Nanobody variants against the GGDEF domain of Azorhizobium caulinodans AZC_3085

Target, the GGDEF domain of uncharacterized protein AZC_3085: GAVVLMLRDLGVVKTSFGDDWAEPMIVETANLLSRMLPQEACLGRTGESEFTVVTWQPGAAAELAETLIGRLRSAIESGGRRFYLRVGLGVVERPGDATYLLRDAEMAARDCRDGHLLHFAEH

Starting nanobody: QLQLVESGGGLVQAGGSMRLSCAASGSVSGYLMGWHRQAPGKQRELVAAIQGDRTTYDDSVKGRFTISRDNTKNTVYLQMNSLKVEDTAVYYCARLGEDGGRLKAYWGQGTQVTVSS

Computed backbone of the complex, before any changes:
Amino acid sequence: GAVVLMLRDLGVVKTSFGDDWAEPMIVETANLLSRMLPQEACLGRTGESEFTVVTWQPGAAAELAETLIGRLRSAIESGGRRFYLRVGLGVVERPGDATYLLRDAEMAARDCRDGHLLHFAEH
Amino acid sequence: QLQLVESGGGLVQAGGSMRLSCAASGSVSGYLMGWHRQAPGKQRELVAAIQGDRTTYDDSVKGRFTISRDNTKNTVYLQMNSLKVEDTAVYYCARLGEDGGRLKAYWGQGTQVTVSS
Repeated sequence: GAVVLMLRDLGVVKTSFGDDWAEPMIVETANLLSRMLPQEACLGRTGESEFTVVTWQPGAAAELAETLIGRLRSAIESGGRRFYLRVGLGVVERPGDATYLLRDAEMAARDCRDGHLLHFAEH
Repeated sequence: QLQLVESGGGLVQAGGSMRLSCAASGSVSGYLMGWHRQAPGKQRELVAAIQGDRTTYDDSVKGRFTISRDNTKNTVYLQMNSLKVEDTAVYYCARLGEDGGRLKAYWGQGTQVTVSS
């Protein structure tokens, strides 16, 4: 299955200050996700403000989504202040749930096959 | 609520210099602050931004404009040198902040810069 995460509040940073200032916040989100994921899960960036996590065990995507909702309320620090992220979450279970999201999740998983997203997490 | 007030604009000859100021009603220390401009009939564009020790500049102003801040005065500056007619615009100050826990950009009312040939 797959969990798709969309970062709703980072759009204002991109539109007002550009990618040079939005990217570090996106990278920090990826680092947070990497620390929360089970070892077998694969994390990919599937859009400008979108992440996809692919899991292989039945029901694992739904369980992960529940965990992420509870923990992704962590703040991003800027200027010594904390800002809470809003995220949109979607869950796709194989087979037959949503072919379009599954295709995007498979592309992210393919990128993980030959190397884990450890480079992503090291940032 | 945070207020940003730009000042220092006016008429200047091409090749001249001008310094814009953005006075904030709250702290600027550590916040992402920026200068934008909007020429008549064009979209608003980022000119320069600063957070901590990091600064970024649009390619069209690199080497000519310098963004800086004075944390004790809660003020952000834009030093504009070697001004060109193409720099004519309303210049806006912006700060990334929050409202109700959500990220939000705050804008000033702007100051006019007119560069004459």

The site centred on the target's helical residues Val13, Phe17 and Trp21, flanked by Asp9 and an arginine-rich stretch from Arg81 to Arg86. The nanobody's CDR2 covered Trp21, while CDR1 and CDR3 reached both the hydrophobic patch and its charged flanks. Numbering is sequential along each chain. All structures and outcomes here were computed, and none was measured.

The first mutant was S29I+T56S+L96A. Binder Ser29 had no consistent partner, Thr56 hydrogen-bonded to target Trp21, and Leu96 lay against target Val13 and Phe17. Predicted binding was essentially unchanged, so the starting design remained the parent. In a shifted pose, Ser56 kept the bond, Ala96 retained only Phe17, and the Ile29 backbone bonded to target Arg86. Gains there may have offset contacts lost at target Arg81.

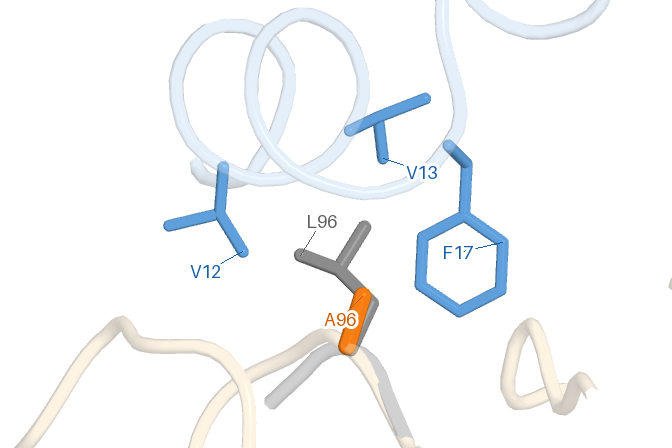
L96A with target Val12, Val13 and Phe17, showing the old side chain in gray, the new in orange and the target in blue. Dashes in these pictures mark polar contacts in a single prediction; the discussion ignores those that don't recur across predictions.

In M33A+R54Y+A105V, the replaced Arg54 had touched target Trp21 and bonded to the Asp20 backbone, while binder Met33 and Ala105 only grazed the helical patch. Predicted binding was much stronger, and this became the parent. Tyr54 met target Trp21 and Arg81, Val105 reached target Phe17, and CDR1 moved onto target Arg82 and Tyr84. Better coverage of the aromatic patch probably helped, though no edit was isolated.

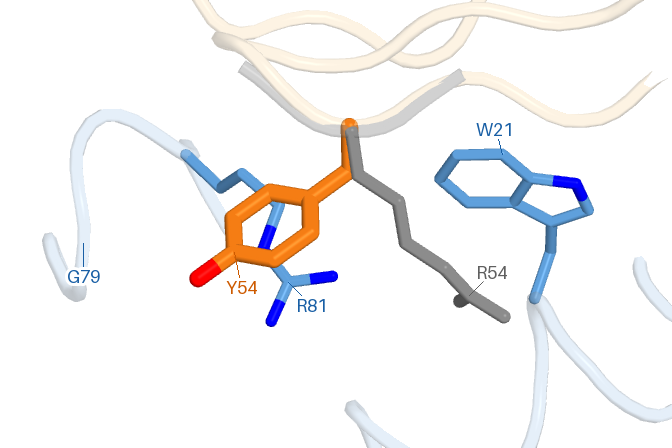
R54Y with target Trp21, Gly79 and Arg81.

Y54T+T56F changed two residues resting on target Trp21, including its hydrogen-bond partner Thr56. The pair was predicted to impair binding severely, and the parent stayed. No reliable pose emerged. Phenylalanine lacks the hydroxyl and may have been too bulky, but losing Tyr54 could also have mattered.

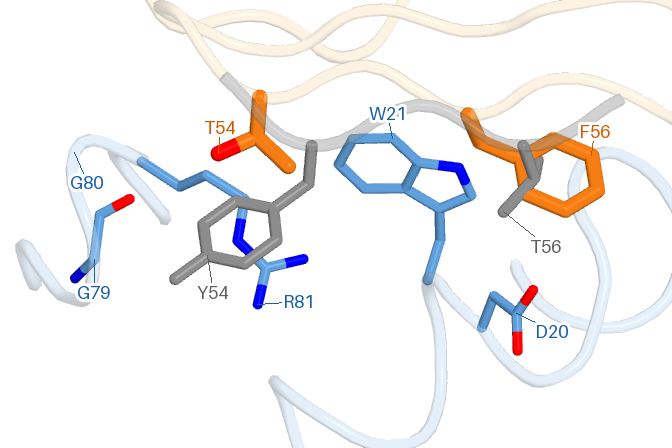
Y54T+T56F with target Asp20, Trp21 and Arg81.

Next came Q51F+V105A. Binder Gln51 had touched target Trp21 and Arg81 and bonded to the Arg82 backbone, and Val105 had covered target Phe17. Predicted binding was far weaker, with the nanobody's placement uncertain. Removing the amide's bond, shrinking a hydrophobic contact, or both could account for this.

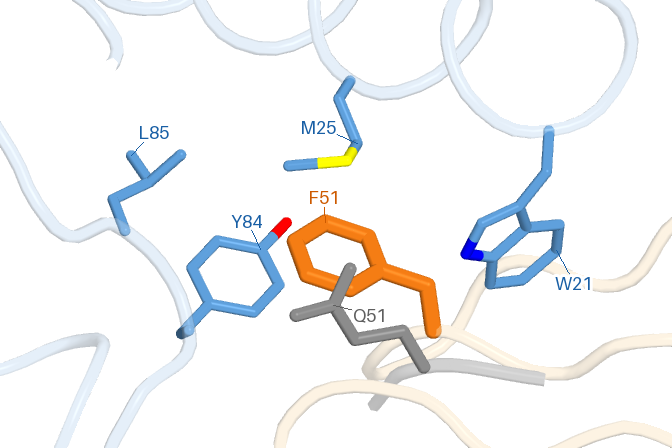
Q51F beside target Trp21, Met25, Tyr84 and Leu85.

G30E+Q51E+G100N altered Gln51 and Gly30, both bonded to the target's Arg82 backbone, and Gly100, which skimmed target Asp114. It was predicted to weaken binding greatly. The pose moved, with Glu51 forming a salt bridge to target Arg81, Glu30 bonding to target Tyr84, and the Asn100 backbone to target Arg113. These links apparently could not replace the bonds to Arg82.

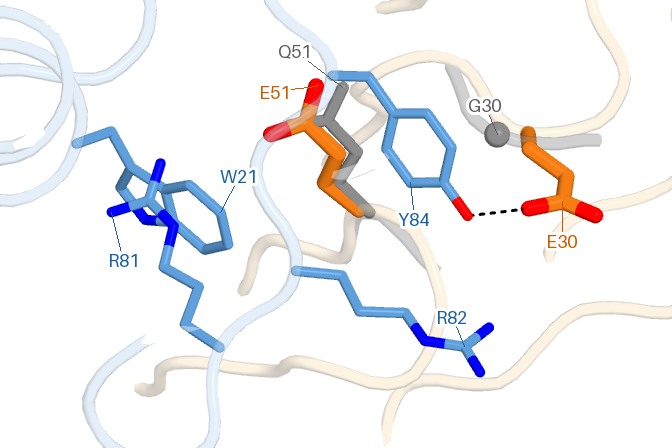
Q51E+G30E with target Trp21, Arg81, Arg82 and Tyr84.

L96V shortened the CDR3 leucine resting on target Val13. Predicted binding was much weaker. Val96 touched target Phe17 instead, and binder Gly30 and Tyr31 lost their hold on target Arg82. Leucine's reach may have supported this parent's pose, although alanine had been tolerated alongside other edits in the starting design.

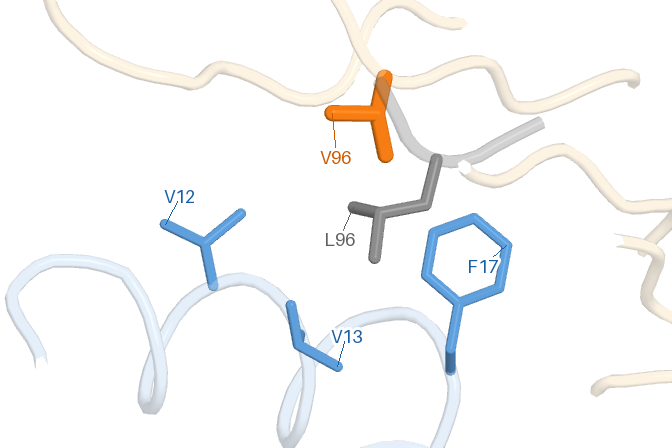
L96V near target Val12, Val13 and Phe17.

Y54I replaced the ring lying against target Trp21 and Arg81. The edit was predicted to improve binding slightly and was carried forward. Ile54 kept the Trp21 contact, and binder Ala49 gained one with target Phe17. A compact hydrophobic side chain therefore seemed sufficient here.

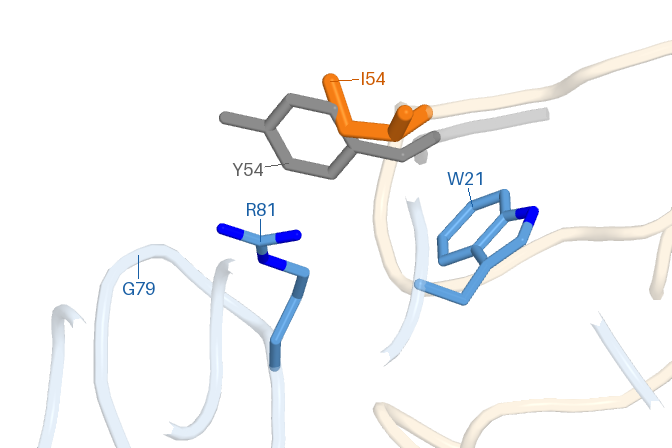
Y54I with target Trp21, Gly79 and Arg81.

I54E+A94L+R95W changed that isoleucine on target Trp21, plus Ala94 and Arg95, which lightly brushed target Phe17 and Tyr84, respectively. Predicted binding was far weaker, and the parent was kept. Without a dependable pose, charge beside Trp21 and crowding at the base of CDR3 remained only possible causes.

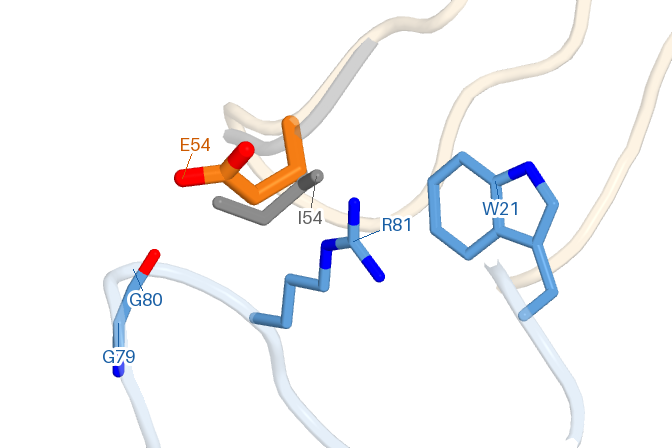
I54E with target Trp21, Gly79, Gly80 and Arg81.

L96M+G97M+E98Y rewrote part of CDR3. Leu96 had contacted target Val13, Gly97 had grazed target Tyr84, and Glu98 had touched Tyr84 and formed a salt bridge with target Arg86. The mutant was predicted to impair binding sharply and gave no trustworthy pose. Losing the negative charge or glycine's flexibility could have contributed.

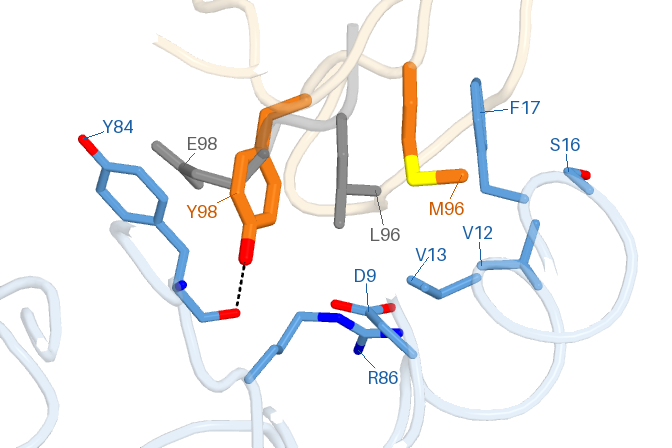
L96M+E98Y with target Val13, Phe17, Tyr84 and Arg86.

A49F+I54W enlarged two residues on target Trp21, of which Ala49 also met target Phe17. Predicted binding was much weaker, and the binding geometry was unresolved. Tyrosine had fitted at position 54, but two large rings may have exceeded the available space.

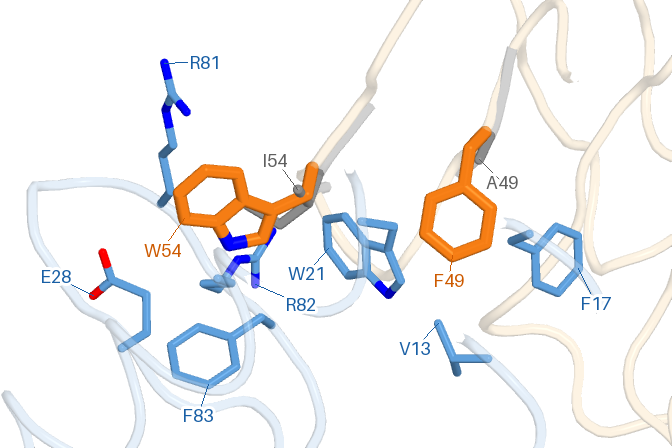
I54W+A49F among target Phe17, Trp21, Arg81 and Phe83.

G30Y added a side chain where the binder's backbone paired with that of target Arg82. It was predicted to weaken binding substantially. Tyr30 bonded to Arg82 and lay against it and target Tyr84, while binder Tyr31 lost both contacts. The new ring appeared to displace its neighbour, and glutamate here had accompanied the same loss.

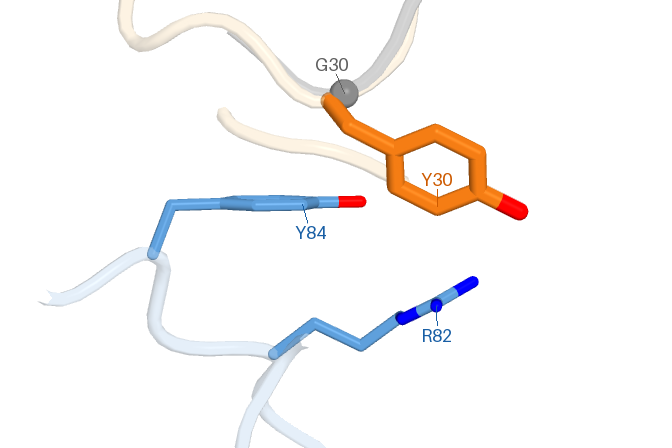
G30Y with target Arg82 and Tyr84.

G101R+R102N+L103D followed. Gly101 had been marginal, Arg102 had formed a salt bridge with target Asp9, and Leu103 had touched target Asp9, Tyr84 and Arg86. Predicted binding was far weaker. Arg101 only skimmed Arg86 and the Asn102 backbone bonded to it, while Asp103 found no lasting partner. Losing both the leucine's packing and the charge pairing with Asp9 was a plausible cause.

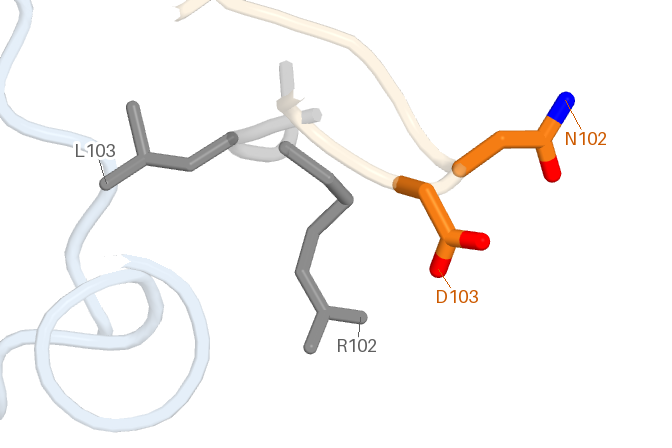
L103D+R102N on the binder, with no target residue drawn.

I54D+L103Y exchanged the isoleucine on target Trp21 and the leucine among target Asp9, Tyr84 and Arg86. This was predicted to impair binding greatly. Yet Asp54 gained a salt bridge to target Arg81, and Tyr103 extended to target Val12 and Met25. Binder Glu98 and Arg102 lost some packing, but the contacts did not clearly explain the result.

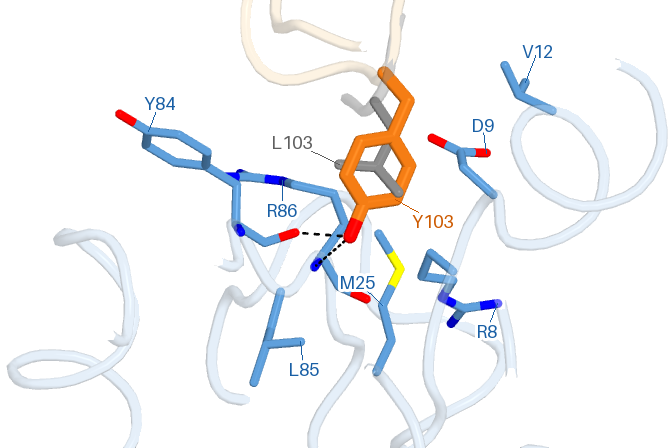
L103Y with target Asp9, Val12, Met25, Tyr84 and Arg86.

L96V+G101R involved the leucine on target Val13 and a glycine just within reach of target Arg86 and Asp114. Predicted binding was much weaker. In a shifted pose, Val96 met target Val12, Arg101 paired with target Asp111, and CDR1 let go of target Arg82. The added salt bridge evidently did not rescue L96V.

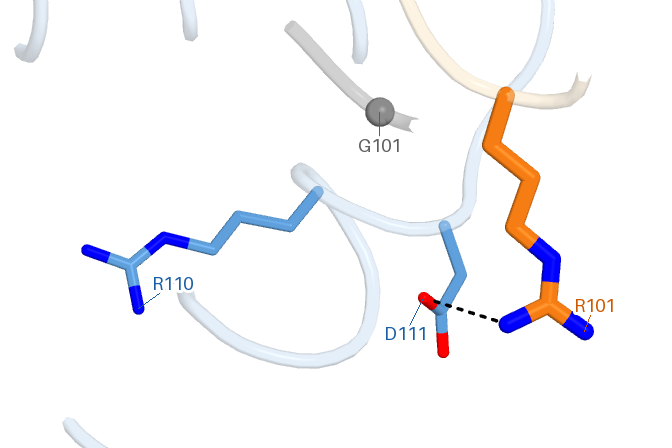
G101R beside target Arg110 and Asp111.

A33S+I54R+T55I changed Ile54 on target Trp21, along with Ala33 and Thr55, which scarcely met target Phe17 and Trp21, respectively. The combination was predicted to weaken binding severely. Arg54 bonded to the target's Asp20 backbone, and CDR1 slid from target Arg82 and Tyr84 to Arg81. This resembled the starting arrangement, which arginine may have encouraged.

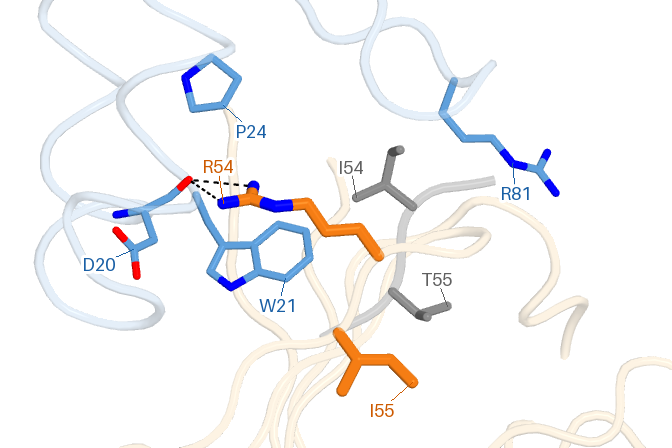
I54R+T55I with target Asp20, Trp21, Pro24 and Arg81.

L103S changed only the leucine lying against target Asp9, Tyr84 and Arg86. Predicted binding was far weaker. Ser103 hydrogen-bonded to target Arg8, Asp9 and Arg86 but left Tyr84, and CDR1 lost contacts with target Arg82 and Tyr84. Polar bonds seemed a poor substitute for leucine's hydrophobic bulk.

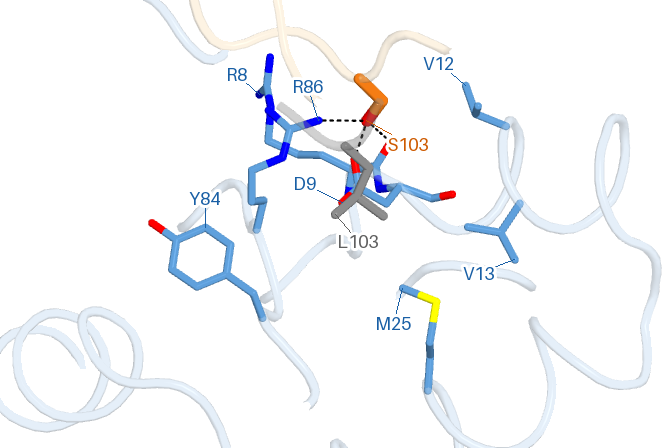
L103S among target Arg8, Asp9, Val12, Tyr84 and Arg86.

A33T+T56S altered Ala33, at the fringe of target Phe17, and Thr56, bonded to target Trp21. The pair was predicted to strengthen binding and became the parent. Ser56 preserved the bond and packing, Thr33 stayed peripheral, and binder Tyr31 gained a hydrogen bond to target Arg82. A subtle settling of CDR1 may have helped, but neither edit could be credited alone.

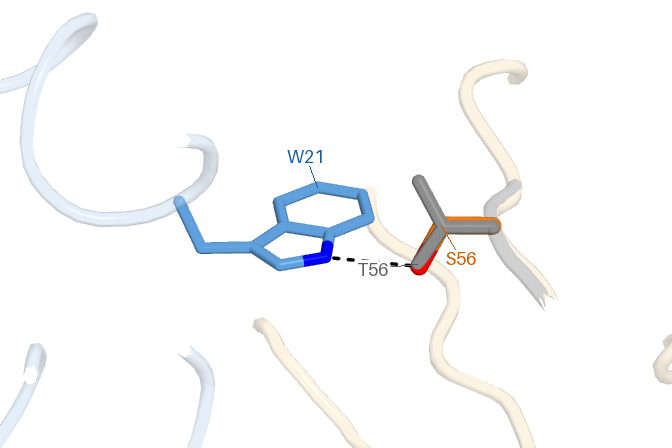
T56S against target Trp21.

In V28I+I54R+T55I, the replaced Val28 had no regular partner, Ile54 had touched target Trp21 and Arg81, and Thr55 had grazed Trp21. Predicted binding was much weaker, and the parent stood. Arg54 again bonded to the target's Asp20 backbone as CDR1 traded target Arg82 for Arg81. The repetition pointed to I54R, although T55I was present both times.

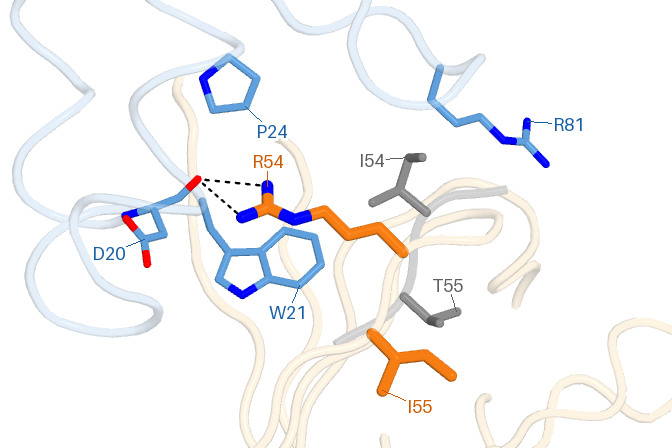
I54R+T55I near target Asp20, Trp21, Pro24 and Arg81.

The best design carried M33T+R54I+T56S+A105V relative to the start, and its predicted binding was far stronger, with a confidently modelled interface.

Final nanobody: QLQLVESGGGLVQAGGSMRLSCAASGSVSGYLTGWHRQAPGKQRELVAAIQGDITSYDDSVKGRFTISRDNTKNTVYLQMNSLKVEDTAVYYCARLGEDGGRLKVYWGQGTQVTVSS

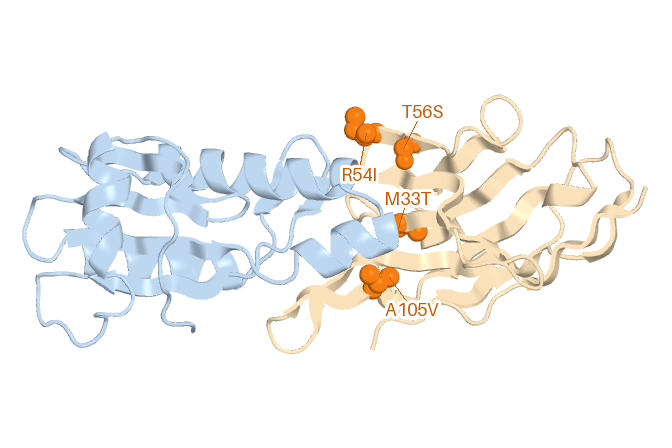
The final complex, with the target pale blue, the binder pale orange and side chains differing from the start as orange spheres.

The predictions favored covering target Val13, Phe17 and Trp21 with modestly sized hydrophobic side chains: binder Leu32, Leu46, Ala49, Ile54, Leu96 and Val105. Tyrosine served nearly as well at position 54, and position 56 suited a small hydroxyl residue bonded to Trp21. Along the target's Arg82, the preferred binder kept Gly30 for backbone pairing, the Tyr31 ring and the neutral amide of Gln51. In CDR3, Leu103 supplied packing, while Glu98 and Arg102 complemented the charges of target Arg86 and Asp9.

Single edits argued against tyrosine at binder position 30, valine at 96 and serine at 103. Combined edits suggested, less directly, avoiding charge at 54 and large rings at 49, 51 and 56. New hydrogen bonds or salt bridges did not improve predicted binding when CDR1 lost its backbone pairing with target Arg82.